The target is an Arm DNA-binding domain-containing protein.

Target sequence: MDNLAGWQLFIIHCQLSIKSIVMDERLDFNENWNGKLNCQCFTTIRLHNPIKNCVGAIKQIYLKDRYKGDAKIMHVSRITLDQINLPMAKLDSGLLPDELRAKLRELYKSHRPNWNTQTLDFLVLEYLKDSKESRLF

Starting binder sequence: GFASPALKKYAKKVLKDVKEIKKDAMKEAKRVLKKFPNAKYIKNFAKDFEDFADEFEKELENEADLSEKQVKTKYDDVAMMAFLLLYHLKRLQ

Structure prediction before any mutation:
Amino acid sequence: MDNLAGWQLFIIHCQLSIKSIVMDERLDFNENWNGKLNCQCFTTIRLHNPIKNCVGAIKQIYLKDRYKGDAKIMHVSRITLDQINLPMAKLDSGLLPDELRAKLRELYKSHRPNWNTQTLDFLVLEYLKDSKESRLF
Amino acid sequence: GFASPALKKYAKKVLKDVKEIKKDAMKEAKRVLKKFPNAKYIKNFAKDFEDFADEFEKELENEADLSEKQVKTKYDDVAMMAFLLLYHLKRLQ
Repeated sequence: MDNLAGWQLFIIHCQLSIKSIVMDERLDFNENWNGKLNCQCFTTIRLHNPIKNCVGAIKQIYLKDRYKGDAKIMHVSRITLDQINLPMAKLDSGLLPDELRAKLRELYKSHRPNWNTQTLDFLVLEYLKDSKESRLF
Repeated sequence: GFASPALKKYAKKVLKDVKEIKKDAMKEAKRVLKKFPNAKYIKNFAKDFEDFADEFEKELENEADLSEKQVKTKYDDVAMMAFLLLYHLKRLQ
């Protein structure tokens, strides 16, 4: 890539792609399960989406349409519903695994997932240091 | 009791490991959470971890009727809970 114009187009394309990722959609919560959204670091379990749920993605955290702060995805594990274990369930929700599975089945009922094949993303997020709402300890 | 001498020997090793993991993780939790008395989410998880580890220790000590799979699963759960607890404690600091 010796062509200066080619490098400029590549840089612009990368900037637009990065900007799009940074402007990625909000992450909405209907409940503050276990009080987790008040802590610097928290988890959530979502339907698998490798475009949206990737390490480094910045999410705008909302609880019942109330802005809580911006958080970065620090970790992603792709799991099945059956692979939800005790540590995940307790950290995410304070629930036992079967209780969390039941809640997730109801939460995603309208998507009509085939739970034999549908995977989920176990996400670990951390509020950005400058997010004003994330410092509730 | 345990179904075999091999499982009994494995359970004794697991008991030793669980005691050490619990001791080390809870020592760190107490040290960090003293500095962050309002970190209720992490305090609750630390309590859940300690309660689970304590119950598992009792099952191992009393030679409860656990299968090899159950022992391995509960041991993995203890290890993962300790890891997640220590990770969250680190991010508080």

All structures and outcomes here are computed predictions, and none has been checked by experiment.

## Trial 1: Lys40Phe/Leu84Phe

In the starting binder, Lys40 on helix 2 has no steady target contact, while Leu84 on helix 3 rests against target Pro87 and Leu91. Under Lys40Phe/Leu84Phe, predicted affinity goes up, and both replacements are carried forward. Phe40 still has no steady partner. Phe84 keeps the leucine's contacts and adds target Phe122, although binder Met80 loses target Met88. The larger ring probably fills this hydrophobic patch better, but this trial cannot separate the two replacements.

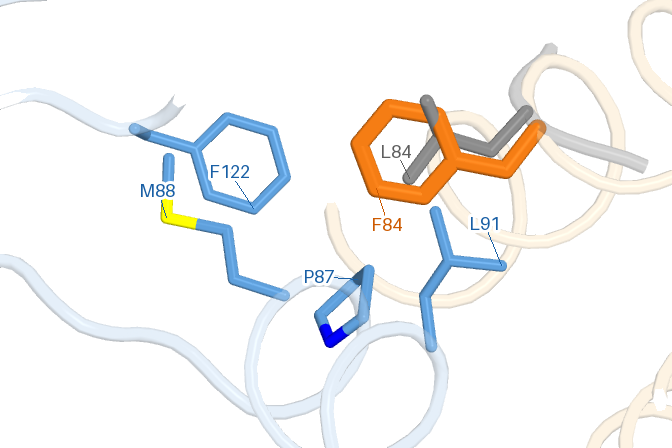
Leu84Phe beside target Pro87, Met88, Leu91 and Phe122, with the old side chain gray, the new one orange and target residues blue. In every panel, a dashed line is a polar contact in that particular model; the text counts only contacts that most of the models share.

## Trial 2: Glu20Lys/Met80Gln

Binder Glu20 on helix 1 makes no lasting target contact, and Met80 on helix 3 touches target Pro87. Computed scoring places Glu20Lys/Met80Gln above the best design so far, so both replacements stay. Lys20 remains outside the interface, while Gln80 keeps target Pro87 and hydrogen-bonds to target Asn85. Binder Ala39 loses target Phe137. The new hydrogen bond is a plausible cause, though Lys20 may contribute.

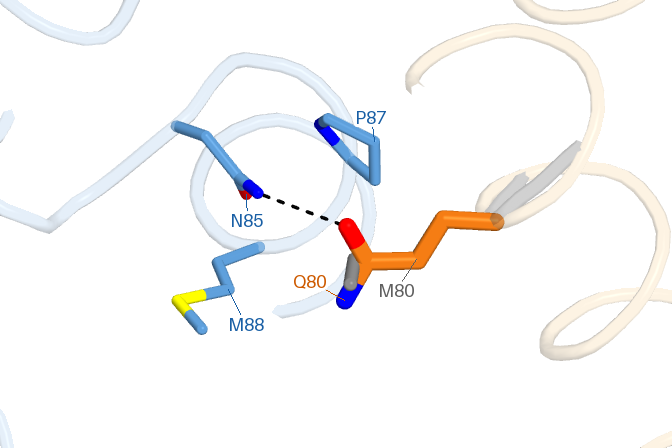
Met80Gln beside target Asn85, Pro87 and Met88.

## Trial 3: Tyr41Trp/Met81Phe

Binder Tyr41 on helix 2 lies against target Asn34, Lys36, Cys39 and Leu91, and hydrogen-bonds to that leucine's backbone. Binder Met81 on helix 3 touches target Pro87 and Lys90. The Tyr41Trp/Met81Phe variant is predicted to perform far worse than the best design so far and is dropped. Trp41 gains target Phe137 but loses Lys36 and the hydrogen bond, while Phe81 adds target Leu86. The extra hydrophobic contact may not make up for the tyrosine's hydroxyl.

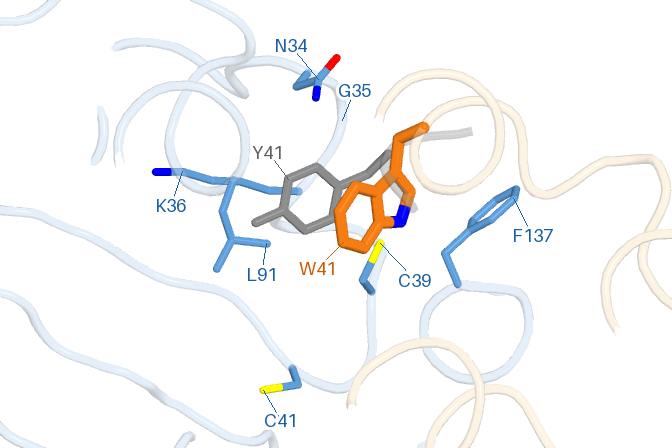
Tyr41Trp among target Asn34, Lys36, Cys39, Leu91 and Phe137.

## Trial 4: Phe36Asn

Phe36 sits in a binder loop with no regular target partner. The Phe36Asn variant's modelled engagement likely remains steady, and it is not adopted. Asn36 also finds no partner, though binder Ile42 picks up target Cys39. This position probably matters little to the interface.

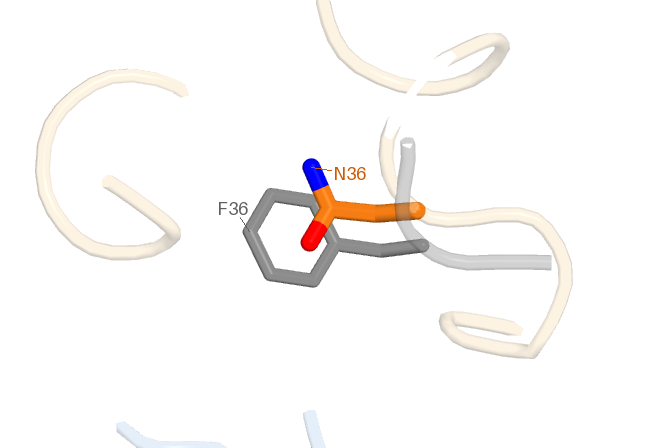
Phe36Asn, with no target residue near enough to draw.

## Trial 5: Tyr41Glu/Gln80Phe

Binder Tyr41 hydrogen-bonds to the backbone of target Leu91, and binder Gln80 to target Asn85. Under Tyr41Glu/Gln80Phe, predicted affinity goes down sharply, and the pair is discarded. No reliable bound arrangement emerges, so the new contacts are unknown. Plausibly, glutamate cannot reproduce the ring's packing and phenylalanine cannot supply the amide's hydrogen bond.

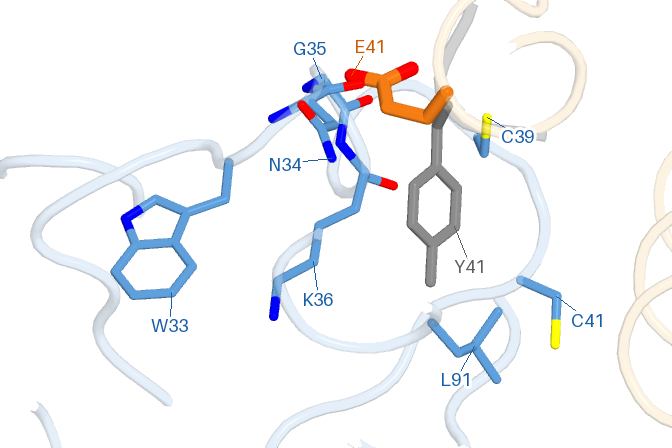
Tyr41Glu overlaid on the earlier design's pose, near target Asn34, Lys36, Cys39 and Leu91.

## Trial 6: Tyr41Gly/Arg91His

Binder Tyr41 spans target Asn34, Lys36, Cys39 and Leu91. Binder Arg91 on helix 3 touches target Cys41 and forms a salt bridge with target Glu126. Computed scoring puts Tyr41Gly/Arg91His far below the best design so far, which stands. Gly41 only grazes target Asn34 and Cys39, and His91 touches the arginine's partners without the salt bridge. Losing the ring, losing the charge pair or loosening the helix with glycine could each contribute.

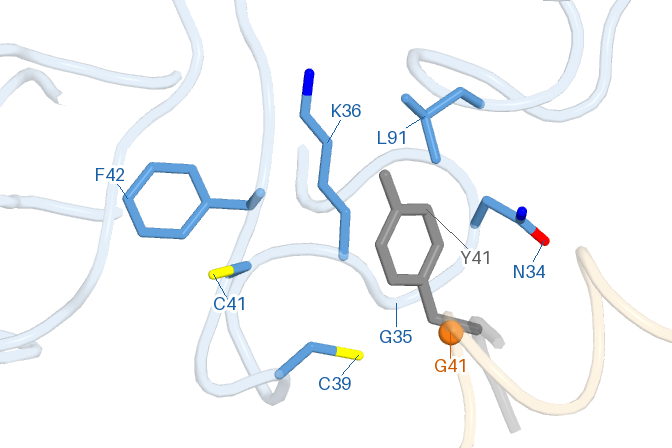
Tyr41Gly among target Asn34, Lys36, Cys39 and Leu91.

## Trial 7: Gln80Val

Binder Gln80 leans on target Pro87 and hydrogen-bonds to target Asn85. The Gln80Val variant is predicted to perform far worse than the best design so far and is set aside. Val80 keeps the proline contact but cannot form the hydrogen bond, and binder Phe84 loses target Phe122. This suggests that glutamine both supplies a polar contact and helps seat the nearby ring.

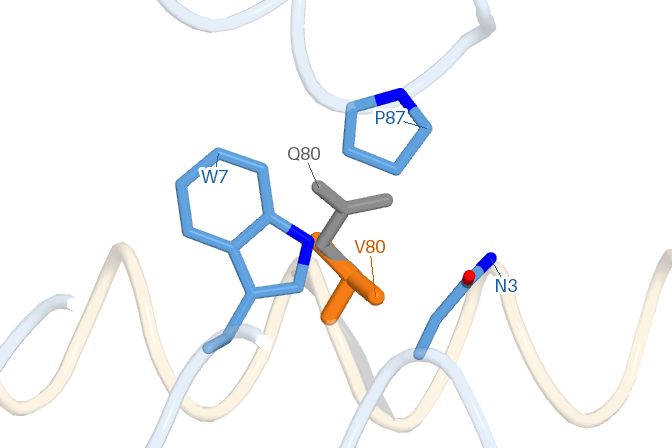
Gln80Val, with the old binder overlaid on the new pose, near target Asn3, Trp7 and Pro87.

## Trial 8: Phe84Met/Arg91Tyr

In the best design so far, Phe84 nestles among target Pro87, Met88, Leu91 and Phe122, while binder Arg91 meets target Cys41 and Glu126. The Phe84Met/Arg91Tyr variant's modelled engagement likely fades sharply, and it is not kept. The binder cannot be placed with confidence, so contacts offer no explanation. Removing a rigid ring and a salt bridge together may be too costly.

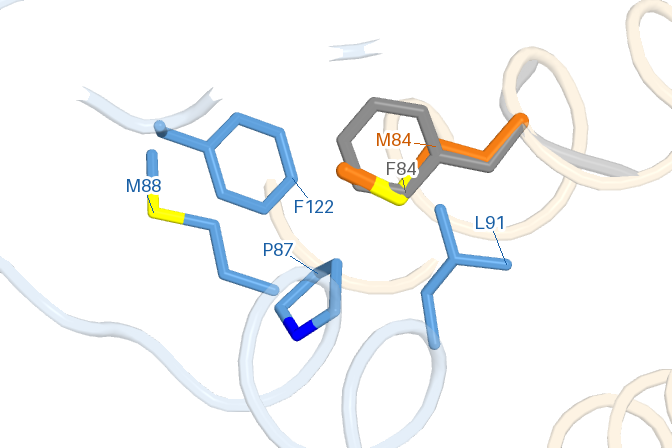
Phe84Met overlaid on the earlier design's pose, beside target Pro87, Met88, Leu91 and Phe122.

## Trial 9: Asp77Gln/Phe84Asn

On binder helix 3, Asp77 touches target Pro87, and Phe84 covers the hydrophobic patch that includes this proline. Under Asp77Gln/Phe84Asn, predicted affinity falls steeply, and neither replacement is retained. Gln77 still touches the proline, but Asn84 holds only target Leu91. Elsewhere, binder Phe36 reaches target Phe137 and binder Asn44 hydrogen-bonds to target Asn34. Uncovering the patch probably outweighs these gains.

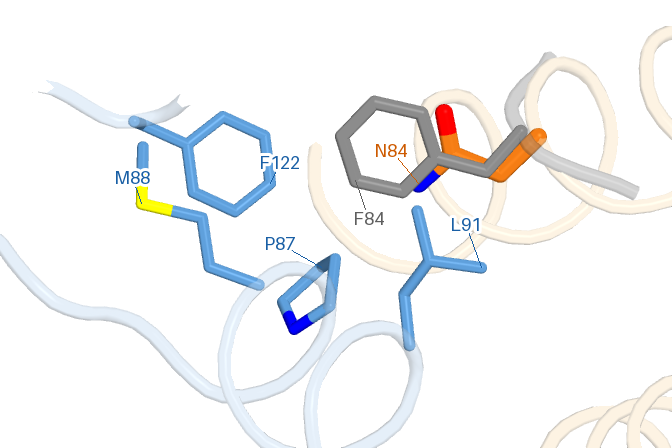
Phe84Asn facing target Pro87, Met88, Leu91 and Phe122.

## Trial 10: Phe84Leu

This replacement restores the starting leucine in place of the ring that contacts target Pro87, Met88, Leu91 and Phe122. Computed scoring places Phe84Leu far below the best design so far, so Phe84 stays. Leu84 reaches target Pro87 and Leu91 but misses Met88 and Phe122. Hydrophobicity alone seems insufficient without the ring's reach, which supports Leu84Phe as a source of the gain in trial 1.

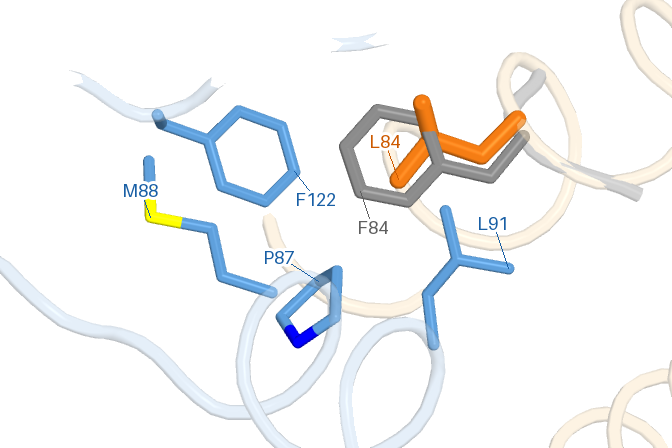
Phe84Leu beside target Pro87, Met88, Leu91 and Phe122.

## Trial 11: Met81Tyr/Tyr87Trp

On binder helix 3, Met81 touches target Pro87 and Lys90, and Tyr87 touches target Cys41. The Met81Tyr/Tyr87Trp variant is predicted to perform worse than the best design so far and is dropped. Tyr81 adds target Leu86, while Trp87 leaves the cysteine and only brushes target Val124. Either bulkier side chain may fit poorly.

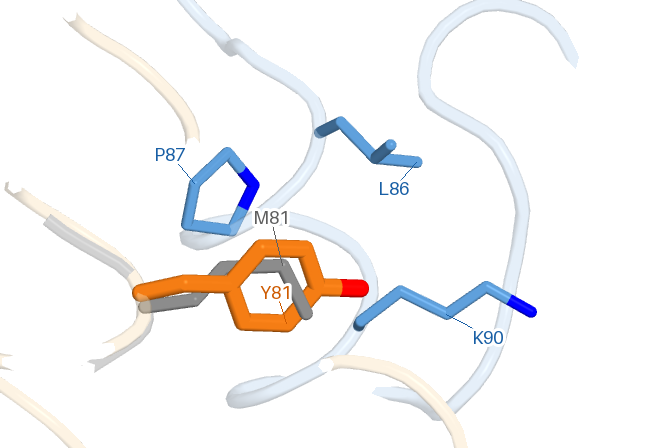
Met81Tyr beside target Leu86, Pro87 and Lys90.

## Trial 12: Asp48Ile/Phe84Ser

Binder Asp48 on helix 2 forms a salt bridge with target Lys90, and binder Phe84 fills the patch around target Phe122. The Asp48Ile/Phe84Ser variant's modelled engagement likely weakens greatly, and it is discarded. Ile48 touches the lysine without pairing with its charge, and binder Met81 loses that lysine altogether. Ser84 scarcely reaches target Leu91. Both electrostatics and hydrophobic packing probably suffer.

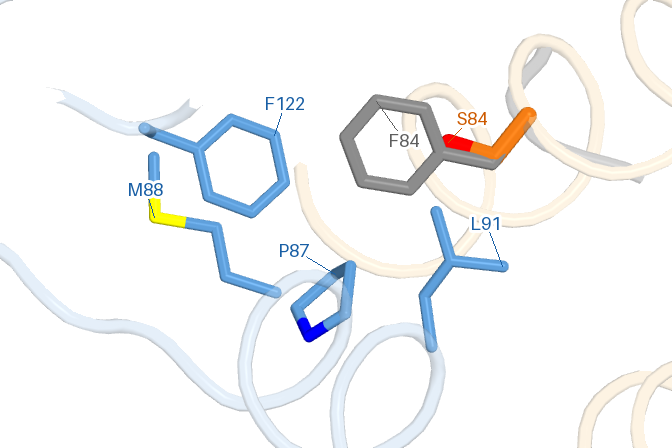
Phe84Ser facing target Pro87, Met88, Leu91 and Phe122.

## Trial 13: Phe84Asn

Here asparagine alone replaces binder Phe84, whose partners are target Pro87, Met88, Leu91 and Phe122. Under Phe84Asn, predicted affinity goes far down, and the phenylalanine is retained. Asn84 again keeps only target Leu91. A small polar amide appears ill suited to this nonpolar surface, and could explain trial 9 without Asp77Gln.

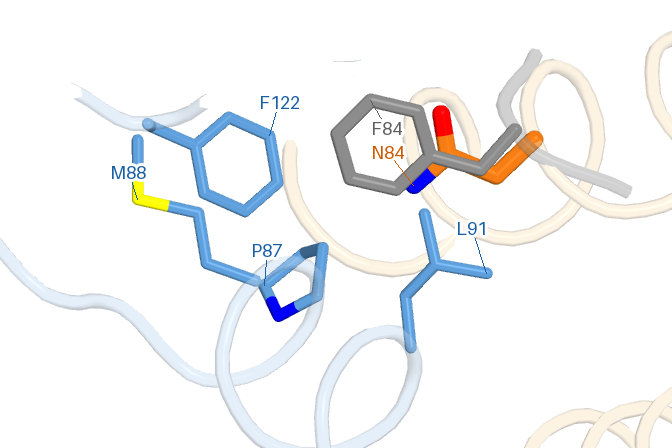
Phe84Asn beside target Pro87, Met88, Leu91 and Phe122.

## Trial 14: Phe84Val/His88Ile

Binder Phe84 occupies the hydrophobic patch, and His88, a helical turn along, touches target Cys41 and Leu91. Computed scoring leaves Phe84Val/His88Ile far below the best design so far, which stands. The complex is too uncertain to assign contacts. These beta-branched side chains may lack the rings' reach or suit the helix less well.

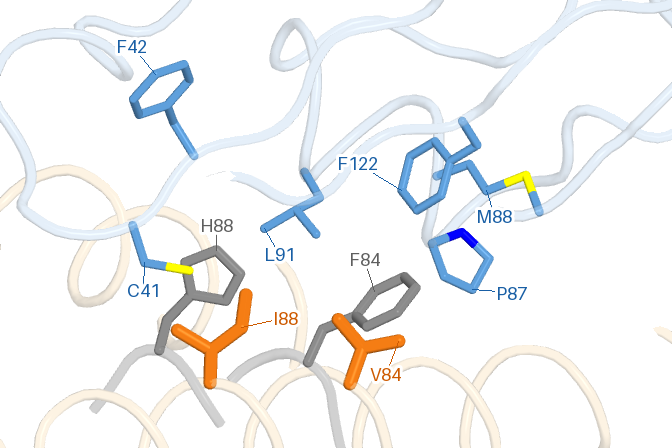
Phe84Val/His88Ile near target Cys41, Phe42, Pro87, Met88, Leu91 and Phe122.

## Trial 15: Met81Glu/Tyr87Gln

Binder Met81 lies against target Pro87 and Lys90, and binder Tyr87 against target Cys41. The Met81Glu/Tyr87Gln variant is predicted to perform far worse than the best design so far and is not kept. Glu81 forms a salt bridge with target Lys90, but binder Asp48 loses its own, and Gln87 has no steady partner. The new charge pair seems merely to displace an existing one while nonpolar contact is given up.

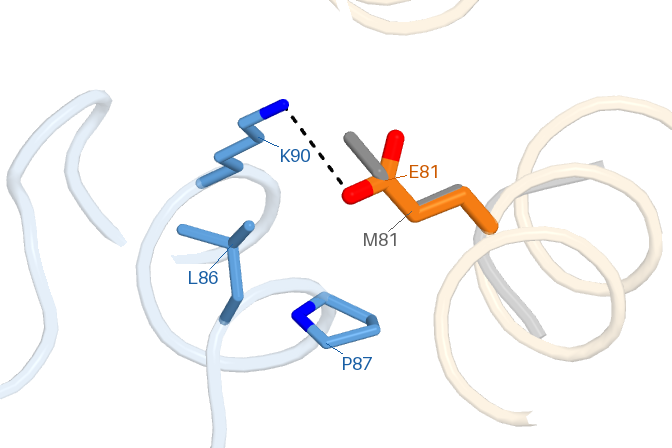
Met81Glu beside target Leu86, Pro87 and Lys90.

## Trial 16: Tyr87Phe

This replacement removes the hydroxyl from binder Tyr87, which touches target Cys41. The Tyr87Phe variant's modelled engagement likely stays about level, and it is not adopted. Phe87 keeps the cysteine and adds target Val124. The hydroxyl appears dispensable, and the added contact brings no clear benefit.

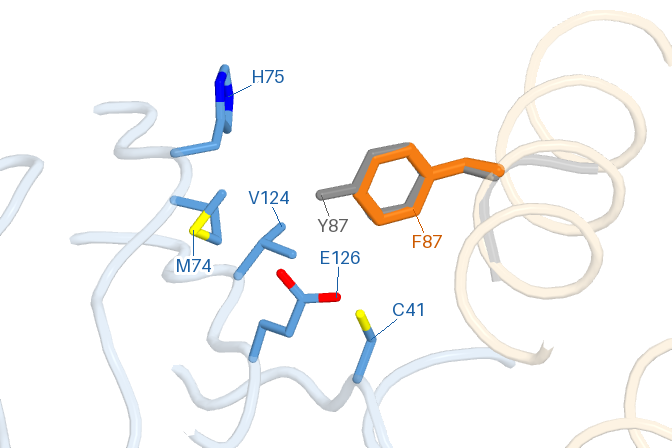
Tyr87Phe near target Cys41, Met74, Val124 and Glu126.

## Trial 17: His88Phe

Binder His88 sits against target Cys41 and Leu91. Under His88Phe, predicted affinity goes up, and the replacement is carried forward. Phe88 keeps those partners and adds Phe42 and Val124 on the target's strands. Binder Ile42 gains target Cys39, while binder Tyr87 loses target Cys41. A larger, nonpolar ring probably matches this hydrophobic surface better than the polar imidazole does.

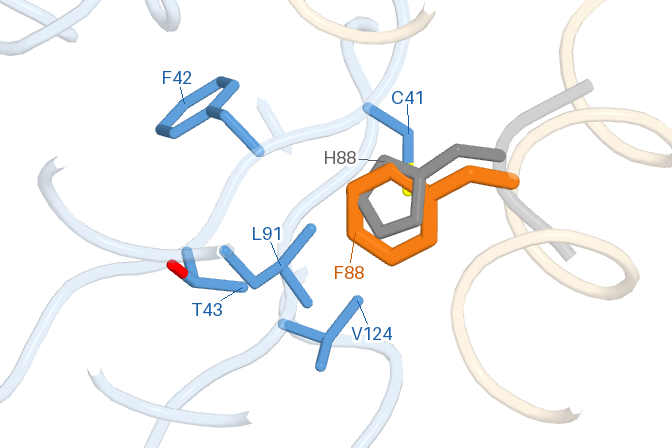
His88Phe among target Cys41, Phe42, Thr43, Leu91 and Val124.

## Trial 18: Ile42Trp/Gln80Asn

Binder Ile42 on helix 2 touches target Cys39, and binder Gln80 meets target Asn85 and Pro87. Computed scoring places Ile42Trp/Gln80Asn below the best design so far, and the pair is dropped. Trp42 trades the cysteine for target Leu91 and Phe137, Asn80 loses the hydrogen bond, and binder Phe88 loses target Phe42. Asparagine may be too short, and tryptophan may disturb nearby packing.

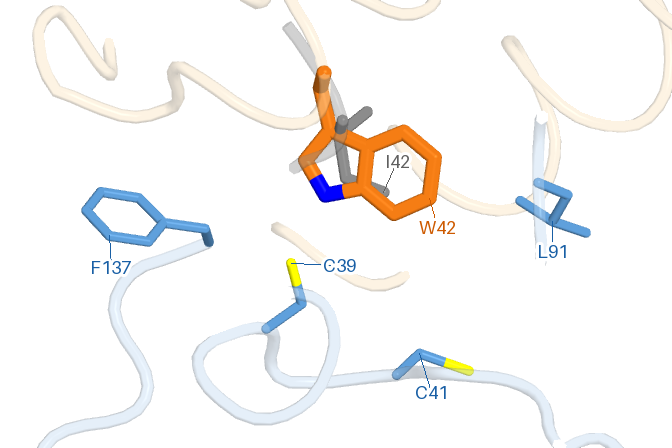
Ile42Trp beside target Cys39, Cys41, Leu91 and Phe137.

## Trial 19: Asn38Val/Tyr41Gln

Asn38, in a binder loop, skims target Phe137. Binder Tyr41 now contacts target Phe42 as well as Asn34, Lys36, Cys39 and Leu91. The Asn38Val/Tyr41Gln variant is predicted to perform far worse than the best design so far and is discarded. Val38 has no steady partner. Gln41 preserves the hydrogen bond to the target Leu91 backbone but packs only against target Lys36. This suggests the bond is insufficient without the ring, although Asn38Val may share responsibility.

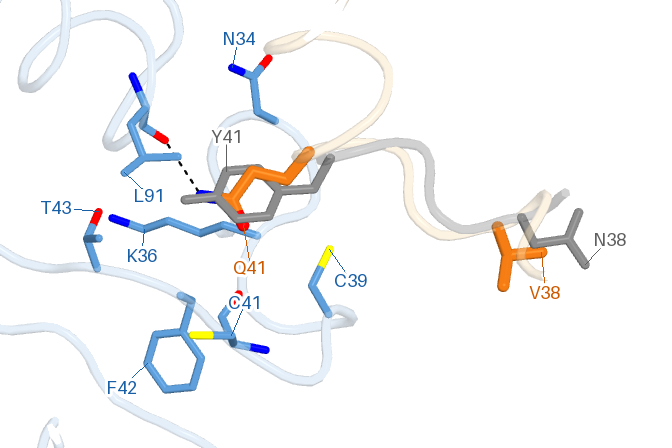
Asn38Val/Tyr41Gln near target Asn34, Lys36, Cys39, Phe42 and Leu91.

## Final design

The best design overall comes from trial 17 and carries Glu20Lys/Lys40Phe/Met80Gln/Leu84Phe/His88Phe. It is predicted to bind far better than the starting binder, with a confidently modelled interface.

Final binder sequence: GFASPALKKYAKKVLKDVKKIKKDAMKEAKRVLKKFPNAFYIKNFAKDFEDFADEFEKELENEADLSEKQVKTKYDDVAQMAFFLLYFLKRLQ

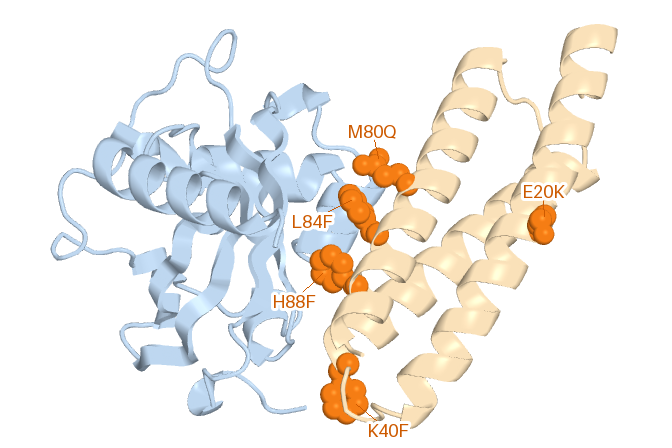
The whole final complex, with the target pale blue, the binder pale orange and side chains that differ from the start as orange spheres.

## What the target wants from a binder

The predictions favor aromatic rings at binder positions 41, 84 and 88, gathered around target Leu91. Tyrosine at 41 combines broad packing with a backbone hydrogen bond. Phenylalanine at 84 reaches target Met88 and Phe122, and at 88 it reaches target Phe42 and Val124. Beside this core, glutamine at binder position 80 is favored, probably for its hydrogen bond to target Asn85. Single replacements support the choices at 80, 84 and 88. The evidence comes only from paired replacements for binder Tyr41 and Met81, and for the salt bridges from binder Asp48 to target Lys90 and binder Arg91 to target Glu126.

The predictions argue against smaller or polar side chains at binder position 84, shorter or nonpolar ones at 80 and, less directly, replacing Tyr41 or disrupting either salt bridge. Rings or a negative charge at 81 bring no benefit in the pairs tried. Binder positions 36 and 87 tolerate asparagine and phenylalanine respectively, while Lys20 and Phe40 are carried along with no separate evidence that they help.